The target is a bacterial secondary thiamine-phosphate synthase enzyme: MKSILSRQGIETARDSEVIDITDVVKSVVAESGVQDGVVYVTTMHTTTGIMVNEGLTDVEDDILSMLERVSPEIGDYRHQRFLPSDGQMAVNSISHQRSHLTGIQVVFPIVNGSMVMGGRQTIYFAEFDGPLYREYVVHILGV

The starting antibody Fv, numbered sequentially along its heavy (H:) and light (L:) chains, is: VH: EVQLQESGPSLVKPSQTLSLTCSVTGDSVTSSMWSWIRKFPGNKLEYMGYIRGKDKTFYHPSLKSRISITRDTSKNQYYLQLNSVTTEDTATYYCARGFNDYWGQGTSVTVSS VL: DIVLTQSPATLSVTPGDSVSLSCRASQSVDHLLHWYQQKSHESPRLLIKYASERMSGIPSRFSGSGSGTDFTLSINSVETEDFGMYFCQQSYTDPYTFGGGTKLEIK

Co-folded model of the target and the binder:
Amino acid sequence: MKSILSRQGIETARDSEVIDITDVVKSVVAESGVQDGVVYVTTMHTTTGIMVNEGLTDVEDDILSMLERVSPEIGDYRHQRFLPSDGQMAVNSISHQRSHLTGIQVVFPIVNGSMVMGGRQTIYFAEFDGPLYREYVVHILGV
Amino acid sequence: EVQLQESGPSLVKPSQTLSLTCSVTGDSVTSSMWSWIRKFPGNKLEYMGYIRGKDKTFYHPSLKSRISITRDTSKNQYYLQLNSVTTEDTATYYCARGFNDYWGQGTSVTVSS
Amino acid sequence: DIVLTQSPATLSVTPGDSVSLSCRASQSVDHLLHWYQQKSHESPRLLIKYASERMSGIPSRFSGSGSGTDFTLSINSVETEDFGMYFCQQSYTDPYTFGGGTKLEIK
């Protein structure tokens, strides 16, 4: 039974975006040598998400537009304050809401050394409060 | 290619406000992170602060009572304002993008009577 | 604030020598330590990010290593264009801080 954890750093470029991390996850699985098991892909931040969807730009834009409609940029949120101790404004309630709606983790089976994925599935790291240096983990359990 | 260029006065009197502009080409100031960094005589570097995302700012704690970083998306510029300057604010000021992979050429500012 | 201590302050070498520059953090900065070169009358140039990741266009004679509190920038076979100042910088926690620098000069 192997347990392999790989930390992945990512520099995001915009305040909101989704980044295709599928090939990185596949590479970690391939390098692990695990033939049968599972891979967990988990963000380490409360203002980001991990999601799976179709790898098309128009779908990506529609998802981000949906999140704007549900958790709009302009609203009366309790999480809106300046934090003097770190010199930052706490004006990111929508980022936490979008993270909550998106979720922080996806899971895929590994069979015969390969991830079991549908043909239209793309794994995304979703940024909702960028740009920032972010981390996610790829955790593999199996034989 | 991303290019950054600082502009502003080279001489400022004590107690006045230092105002600098960074003009950006090759990228939009509405994306990425935009920083101000200064180098004192004697080769000491100080990270002054940044603006990112939806006008989120960070300021060095020693400066936060005097500093403001803002941007103008229509001009593709961002700005440093440093109030109540003293001779200890004499330095070369740099603007920088993102995770400091692109820098302006720097502008020398002297604070003197 | 995290203090970064660079040593030596000055390093005098002949082109062709191999050198190591040290950066020590007052507390762990994990791998979020970056190296810059600044030549006279130029802006700083990012050489290495995240302790060991060489930036595009930086010669392979530059390499970085370390994690936690102790970091090293290595230059294998120094060339005449390498002389100047070298700074480390941490981005682990605000405020981001720079080391005091190491001057690499011709012997």

Every structure and binding outcome here is computed, and none is measured.

What happens on swapping H:serine 32 to isoleucine? This CDR-H1 serine makes a backbone-to-backbone hydrogen bond with target Ala13.

Result: The candidate is expected to be a much weaker binder, and it has no reliable pose. A branched side chain may not fit where the two backbones come so close.

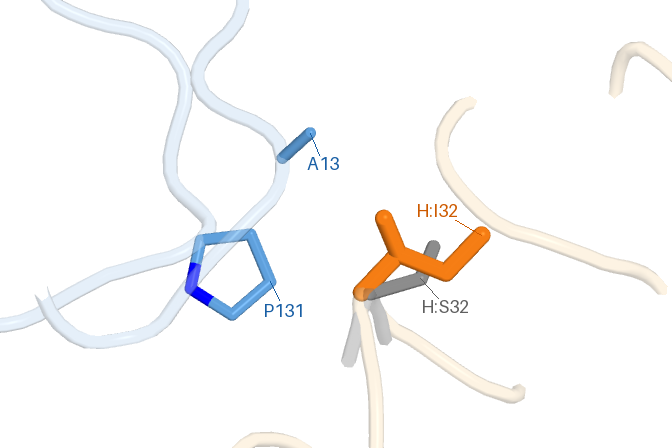
H:Serine 32 to isoleucine near target Ala13 and Pro131, with the old side chain gray, the new one orange and target residues blue. The close-ups each come from a single predicted structure, whose polar contacts are dashed; a bond that most other predictions lack is treated as absent in the text.

How about H:serine 31 to glutamate? This neighboring serine only grazes target Ala13 and Arg14.

Result: The swap is predicted to be helpful, and the candidate becomes the reference. H:Glu31 lies against Arg14 and forms a salt bridge with it, while H:Lys56 gains one to target Asp15. The longer, acidic side chain probably reaches a positive charge that serine left unused.

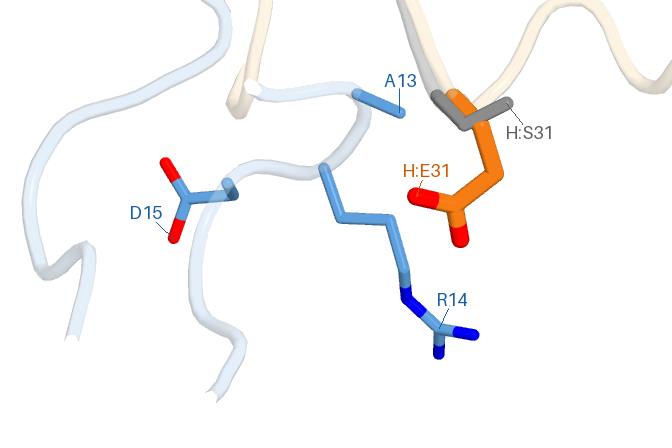
H:Serine 31 to glutamate, with target Ala13, Arg14 and Asp15.

What comes of combining H:glutamate 31 to tryptophan, H:methionine 33 to leucine and H:lysine 56 to leucine? The glutamate pairs with target Arg14, the methionine brushes Pro131, and the CDR-H2 lysine bridges to Asp15 and Asp129.

Result: The combination is predicted to be very harmful. H:Trp31 still rests on Arg14, H:Leu33 stays marginal, and H:Leu56 meets target Val91. The added nonpolar contact seems a poor trade for the lost salt bridges, though no single swap can be blamed.

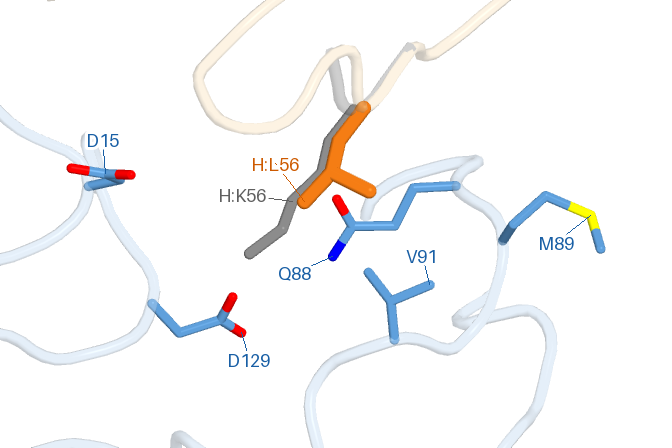
H:Lysine 56 to leucine, with target Asp15, Val91 and Asp129.

What does L:tyrosine 50 to tryptophan do? This CDR-L2 tyrosine hydrogen-bonds to target Glu11 and sits against both Glu11 and Tyr133.

Result: A much weaker binder is expected. L:Trp50 covers target Gly9, Ile10 and Tyr133 but loses the bond to Glu11. L:His31 and L:Leu32 also let go of Tyr133. In this setting, the larger ring appears to gain surface at the expense of hydrogen bonds.

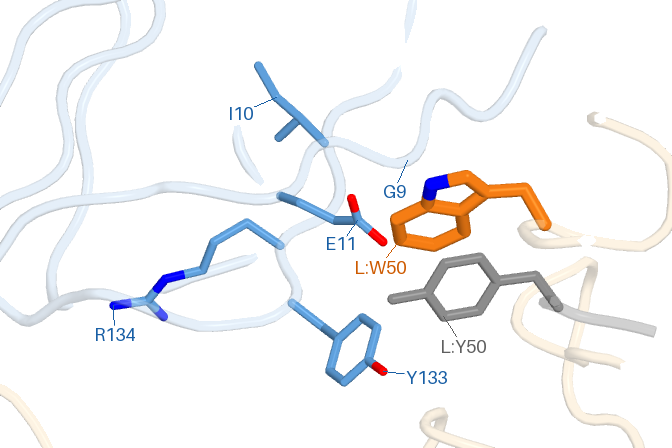
L:Tyrosine 50 to tryptophan, with target Gly9, Ile10, Glu11 and Tyr133.

What about H:tyrosine 50 to phenylalanine with H:phenylalanine 99 to aspartate? The tyrosine has no lasting target contact, while the CDR-H3 phenylalanine nestles against target Glu11, Leu132 and Tyr133.

Result: The pair is predicted to be very harmful, leaving no dependable pose. Aspartate is the likelier cause, since it removes an aromatic ring and puts a negative charge near Glu11.

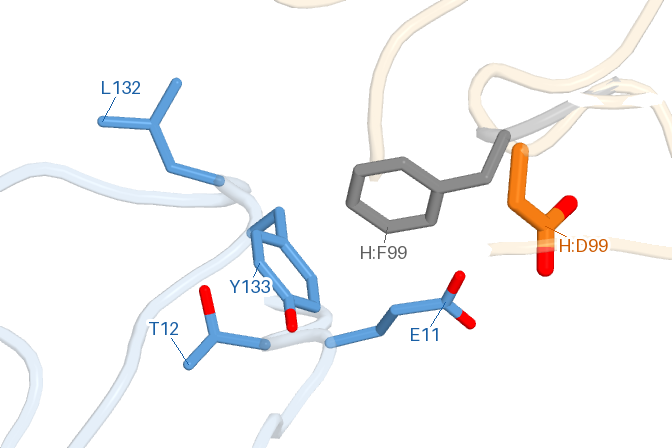
H:Phenylalanine 99 to aspartate, overlaid on the reference pose with target Glu11, Leu132 and Tyr133.

How does L:aspartate 30 to asparagine fare? This CDR-L1 aspartate forms a salt bridge with target Arg7 but also sits near the negative Glu135.

Result: The swap is predicted to be harmless, with no gain, so the reference stays. L:Asn30 makes no persistent contact. Losing an attraction and a repulsion together may roughly cancel out.

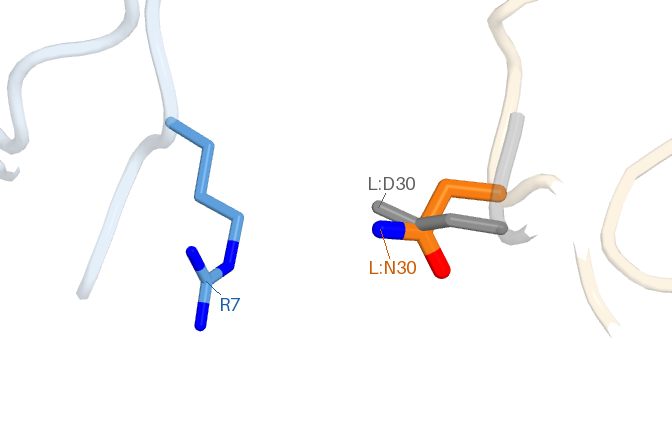
L:Aspartate 30 to asparagine, with target Arg7.

What follows from H:glutamate 31 to leucine plus H:phenylalanine 99 to leucine? The first residue pairs with target Arg14, and the second contacts Glu11, Leu132 and Tyr133.

Result: This candidate is expected to be a far weaker binder, and its placement is uncertain. Leucine offers neither glutamate's charge nor phenylalanine's flat face, and either loss could matter.

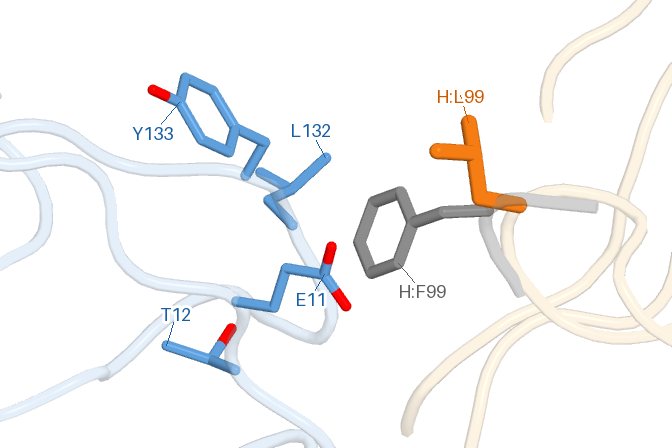
H:Phenylalanine 99 to leucine, with target Glu11, Leu132 and Tyr133.

What if we swap H:serine 32 to methionine, L:aspartate 30 to glutamine and L:lysine 49 to histidine? The serine's backbone bonds to target Ala13, the aspartate pairs with Arg7, and the framework lysine pairs with Glu11.

Result: Together they are predicted to be very harmful, and no convincing pose emerges. Crowding near Ala13 and losing the positive charge beside Glu11 are both plausible causes.

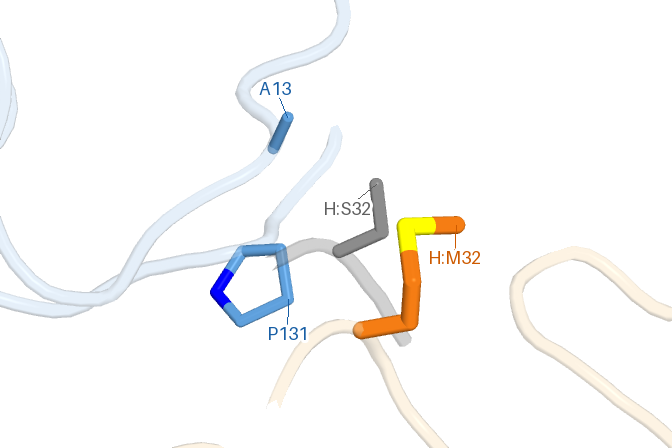
H:Serine 32 to methionine, with target Ala13 and Pro131.

What happens with H:serine 32 to glycine alongside L:tyrosine 50 to tryptophan? The serine holds target Ala13 through its backbone, and the tyrosine contacts Glu11 and Tyr133.

Result: This candidate is expected to be a stronger binder and becomes the reference. H:Gly32 only skims Ala13 and Pro131. L:Trp50 now hydrogen-bonds to Glu11 while spanning Gly9, Ile10, Tyr133 and Glu135, and H:Phe99 adds contacts with Thr12 and Pro131.

Glycine is the only difference from the earlier L:Trp50 candidate. Removing the serine side chain may let the antibody settle into a position that suits the larger ring.

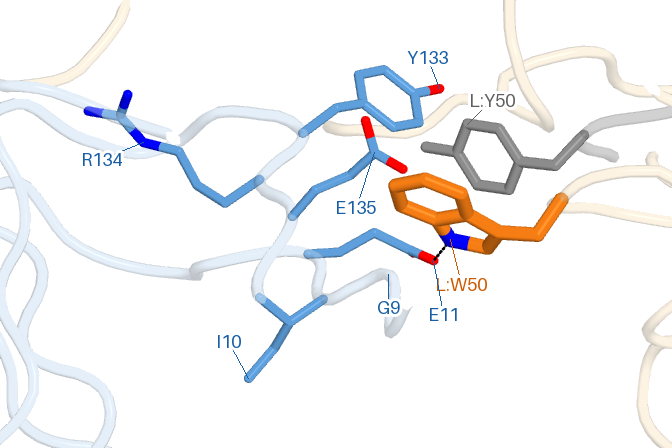
L:Tyrosine 50 to tryptophan, with target Gly9, Ile10, Glu11, Tyr133 and Glu135.

How about L:tyrosine 92 to arginine? This CDR-L3 tyrosine has no regular contact with the target.

Result: Predicted binding is essentially unchanged, and the reference stands. L:Arg92 also stays clear of the target, which probably explains the tolerance, although H:Lys54 loses its contact with target Glu73.

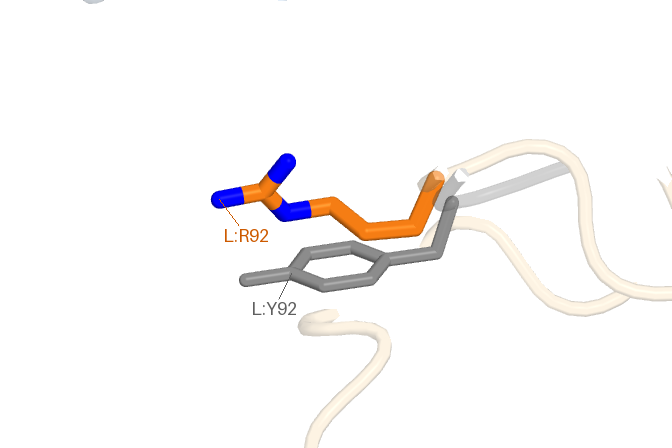
L:Tyrosine 92 to arginine, with no target residue close enough to draw.

What comes of H:methionine 33 to tyrosine with L:tryptophan 50 to valine? The methionine now leans on target Pro131, and the tryptophan stretches across Gly9 to Glu11, Tyr133 and Glu135.

Result: A much weaker binder is expected, with no trustworthy pose. Valine can supply neither the ring's broad surface nor its hydrogen bond, and tyrosine may crowd Pro131.

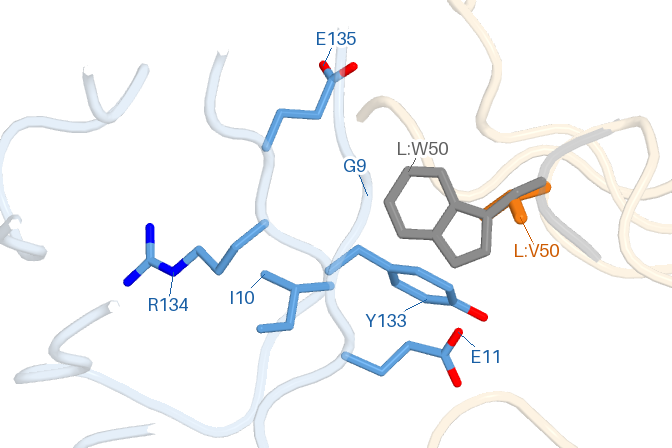
L:Tryptophan 50 to valine, overlaid on the reference pose with target Gly9, Ile10, Glu11, Tyr133 and Glu135.

What about H:threonine 30 to serine, H:glycine 32 to serine and L:tryptophan 50 to tyrosine? The threonine makes no consistent contact, the glycine lightly meets target Ala13 and Pro131, and the tryptophan covers the patch around Glu11 and Tyr133.

Result: The set is predicted to be harmful. H:Ser30 stays off the target and H:Ser32 remains peripheral. L:Tyr50 keeps the Glu11 bond but covers less surface, H:Phe99 loses Thr12 and Pro131, and H:Lys54 loses its bridge to Asp15. Undoing the glycine and tryptophan pairing likely accounts for the drop.

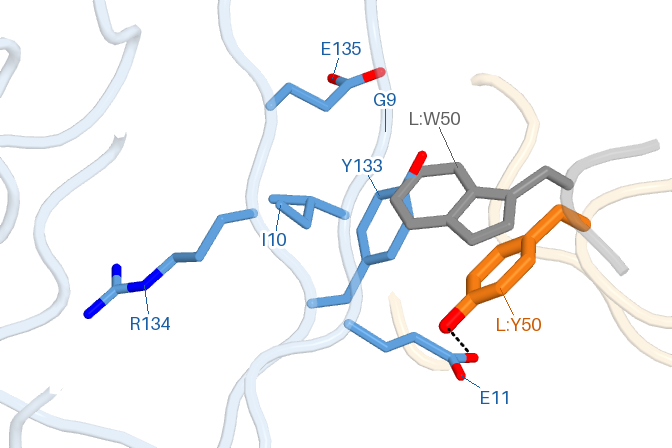
L:Tryptophan 50 to tyrosine, with target Gly9, Ile10, Glu11, Tyr133 and Glu135.

How does H:glycine 32 to serine fare with L:histidine 31 to asparagine? The glycine sits at the edge of target Ala13 and Pro131, and the histidine currently has no stable contact.

Result: The prediction is for a far weaker binder. L:Asn31 gains a hydrogen bond to the backbone of target Arg7, while L:Trp50 loses Glu135. These small shifts hardly explain the size of the drop, but it echoes the earlier candidate that paired H:Ser32 with L:Trp50.

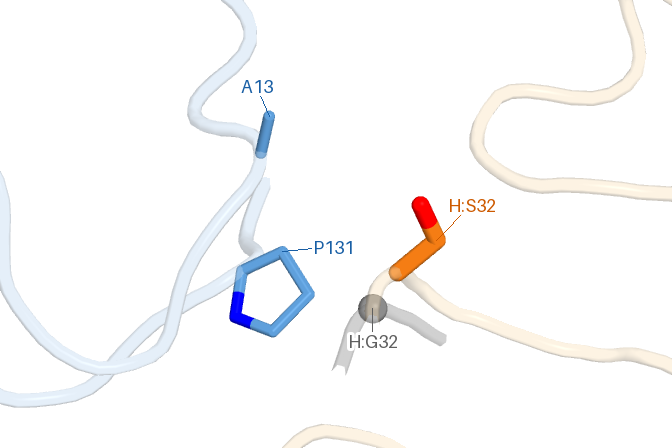
H:Glycine 32 to serine, with target Ala13 and Pro131.

What follows from H:glycine 32 to leucine plus H:arginine 52 to lysine? The glycine grazes target Ala13 and Pro131. The CDR-H2 arginine forms a salt bridge with Asp129, bonds to the backbones of Asp129 and Gly130, and lies against Pro131 and Leu132.

Result: These swaps are predicted to be very harmful. H:Leu32 contacts Ala13 and makes a backbone bond to it, but L:Trp50 loses its bond to Glu11. H:Lys52 keeps the Asp129 backbone bond without the salt bridge or the Gly130 bond. Lysine probably cannot match arginine's forked hydrogen bonding, and leucine may shift the fit.

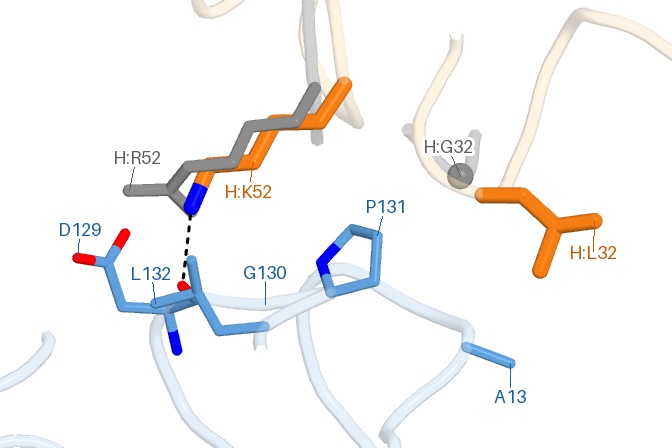
H:Arginine 52 to lysine and H:glycine 32 to leucine, with target Ala13 and Asp129 through Leu132.

What if we swap L:lysine 49 to arginine, L:aspartate 94 to leucine and L:tyrosine 96 to leucine? The lysine pairs with target Glu11, the aspartate brushes Gln88, and the tyrosine rests on Tyr133.

Result: The candidate is expected to be a much weaker binder and finds no clear pose. Arginine preserves the charge, so its bulk or the lost ring beside Tyr133 may be responsible, but the swaps cannot be separated.

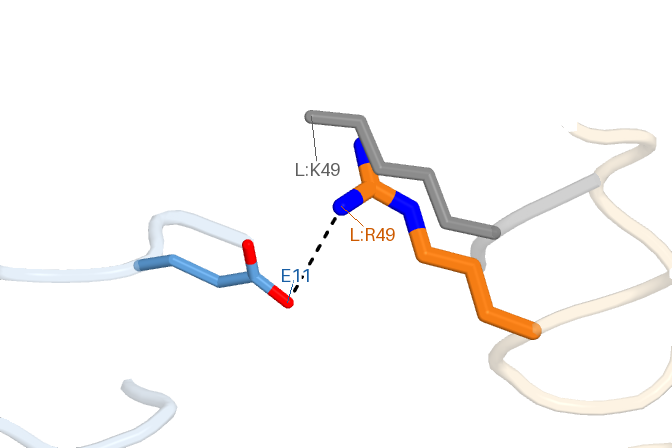
L:Lysine 49 to arginine, with target Glu11.

What happens with H:arginine 52 to valine and H:phenylalanine 58 to valine? The arginine grips target Asp129 through Leu132, while the phenylalanine just reaches Gln88.

Result: The pair is predicted to be very harmful, and the pose is unresolved. Losing arginine is the likelier reason, because valine's short, nonpolar side chain can make none of its polar bonds.

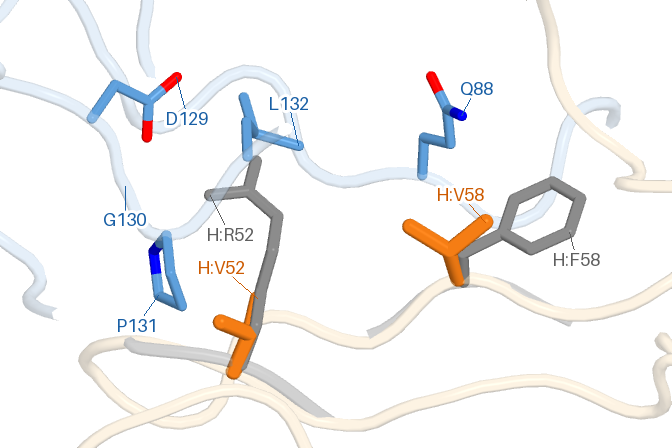
H:Arginine 52 to valine and H:phenylalanine 58 to valine, overlaid on the reference pose with target Gln88 and Asp129 through Leu132.

How about H:glycine 53 to proline, L:aspartate 30 to asparagine and L:tyrosine 92 to arginine? The CDR-H2 glycine skims target Asp15, Gly130 and Pro131. The aspartate now sits near Glu135 without its Arg7 salt bridge, and the tyrosine is off the target.

Result: A stronger binder is expected, and this becomes the reference. H:Pro53 fits against Asp15 and Pro131, L:Asn30 contacts Arg7 and hydrogen-bonds to Glu135, and L:Arg92 just reaches Glu135. Proline may fill a gap and stiffen its loop, while asparagine removes a repulsion. Both light-chain swaps were neutral alone in earlier designs, but proline was never tested alone, so the credit goes to the combination.

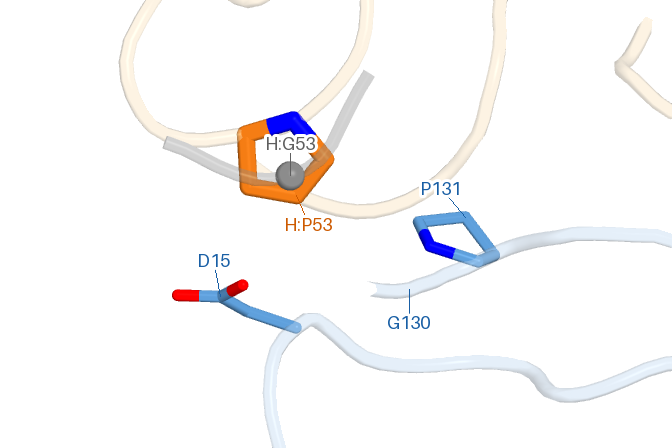
H:Glycine 53 to proline, with target Asp15, Gly130 and Pro131.

That candidate is the best overall, with a confidently modelled interface and far stronger predicted binding than the start. It carries H:Glu31, H:Gly32, H:Pro53, L:Asn30, L:Trp50 and L:Arg92: VH: EVQLQESGPSLVKPSQTLSLTCSVTGDSVTEGMWSWIRKFPGNKLEYMGYIRPKDKTFYHPSLKSRISITRDTSKNQYYLQLNSVTTEDTATYYCARGFNDYWGQGTSVTVSS VL: DIVLTQSPATLSVTPGDSVSLSCRASQSVNHLLHWYQQKSHESPRLLIKWASERMSGIPSRFSGSGSGTDFTLSINSVETEDFGMYFCQQSRTDPYTFGGGTKLEIK

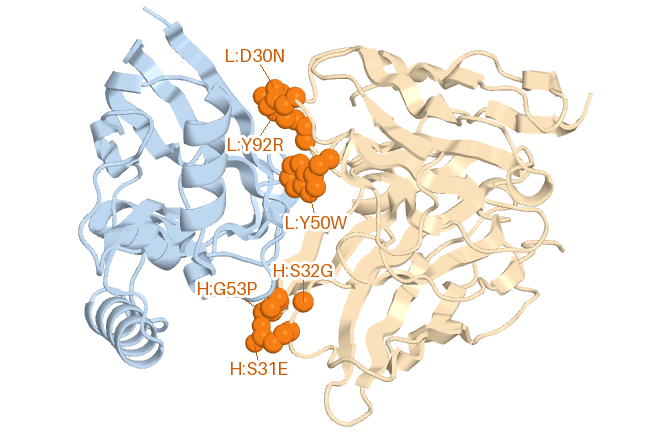
The final complex, with the target pale blue, the binder pale orange and side chains that differ from the start as orange spheres.

The predictions favor aromatic rings around target Glu11 and Tyr133, supplied by H:Phe99, L:Trp50 and L:Tyr96. Tryptophan is favored only alongside H:Gly32. They also favor positive partners for the target's acids: H:Arg52 at Asp129, H:Lys54 and H:Lys56 around Asp15, and L:Lys49 at Glu11.

At the edges, the preferred design has H:Pro53 against target Pro131 and neutral, polar L:Asn30 between Arg7 and Glu135. Glutamate at H:31 is predicted to help, although its bridge to Arg14 is not among the final design's main contacts.

The computed outcomes argue against bulk at H:32 and, with less certainty because the swaps came in groups, against shrinking the central aromatics, replacing H:Arg52 or trading salt bridges for nonpolar contact.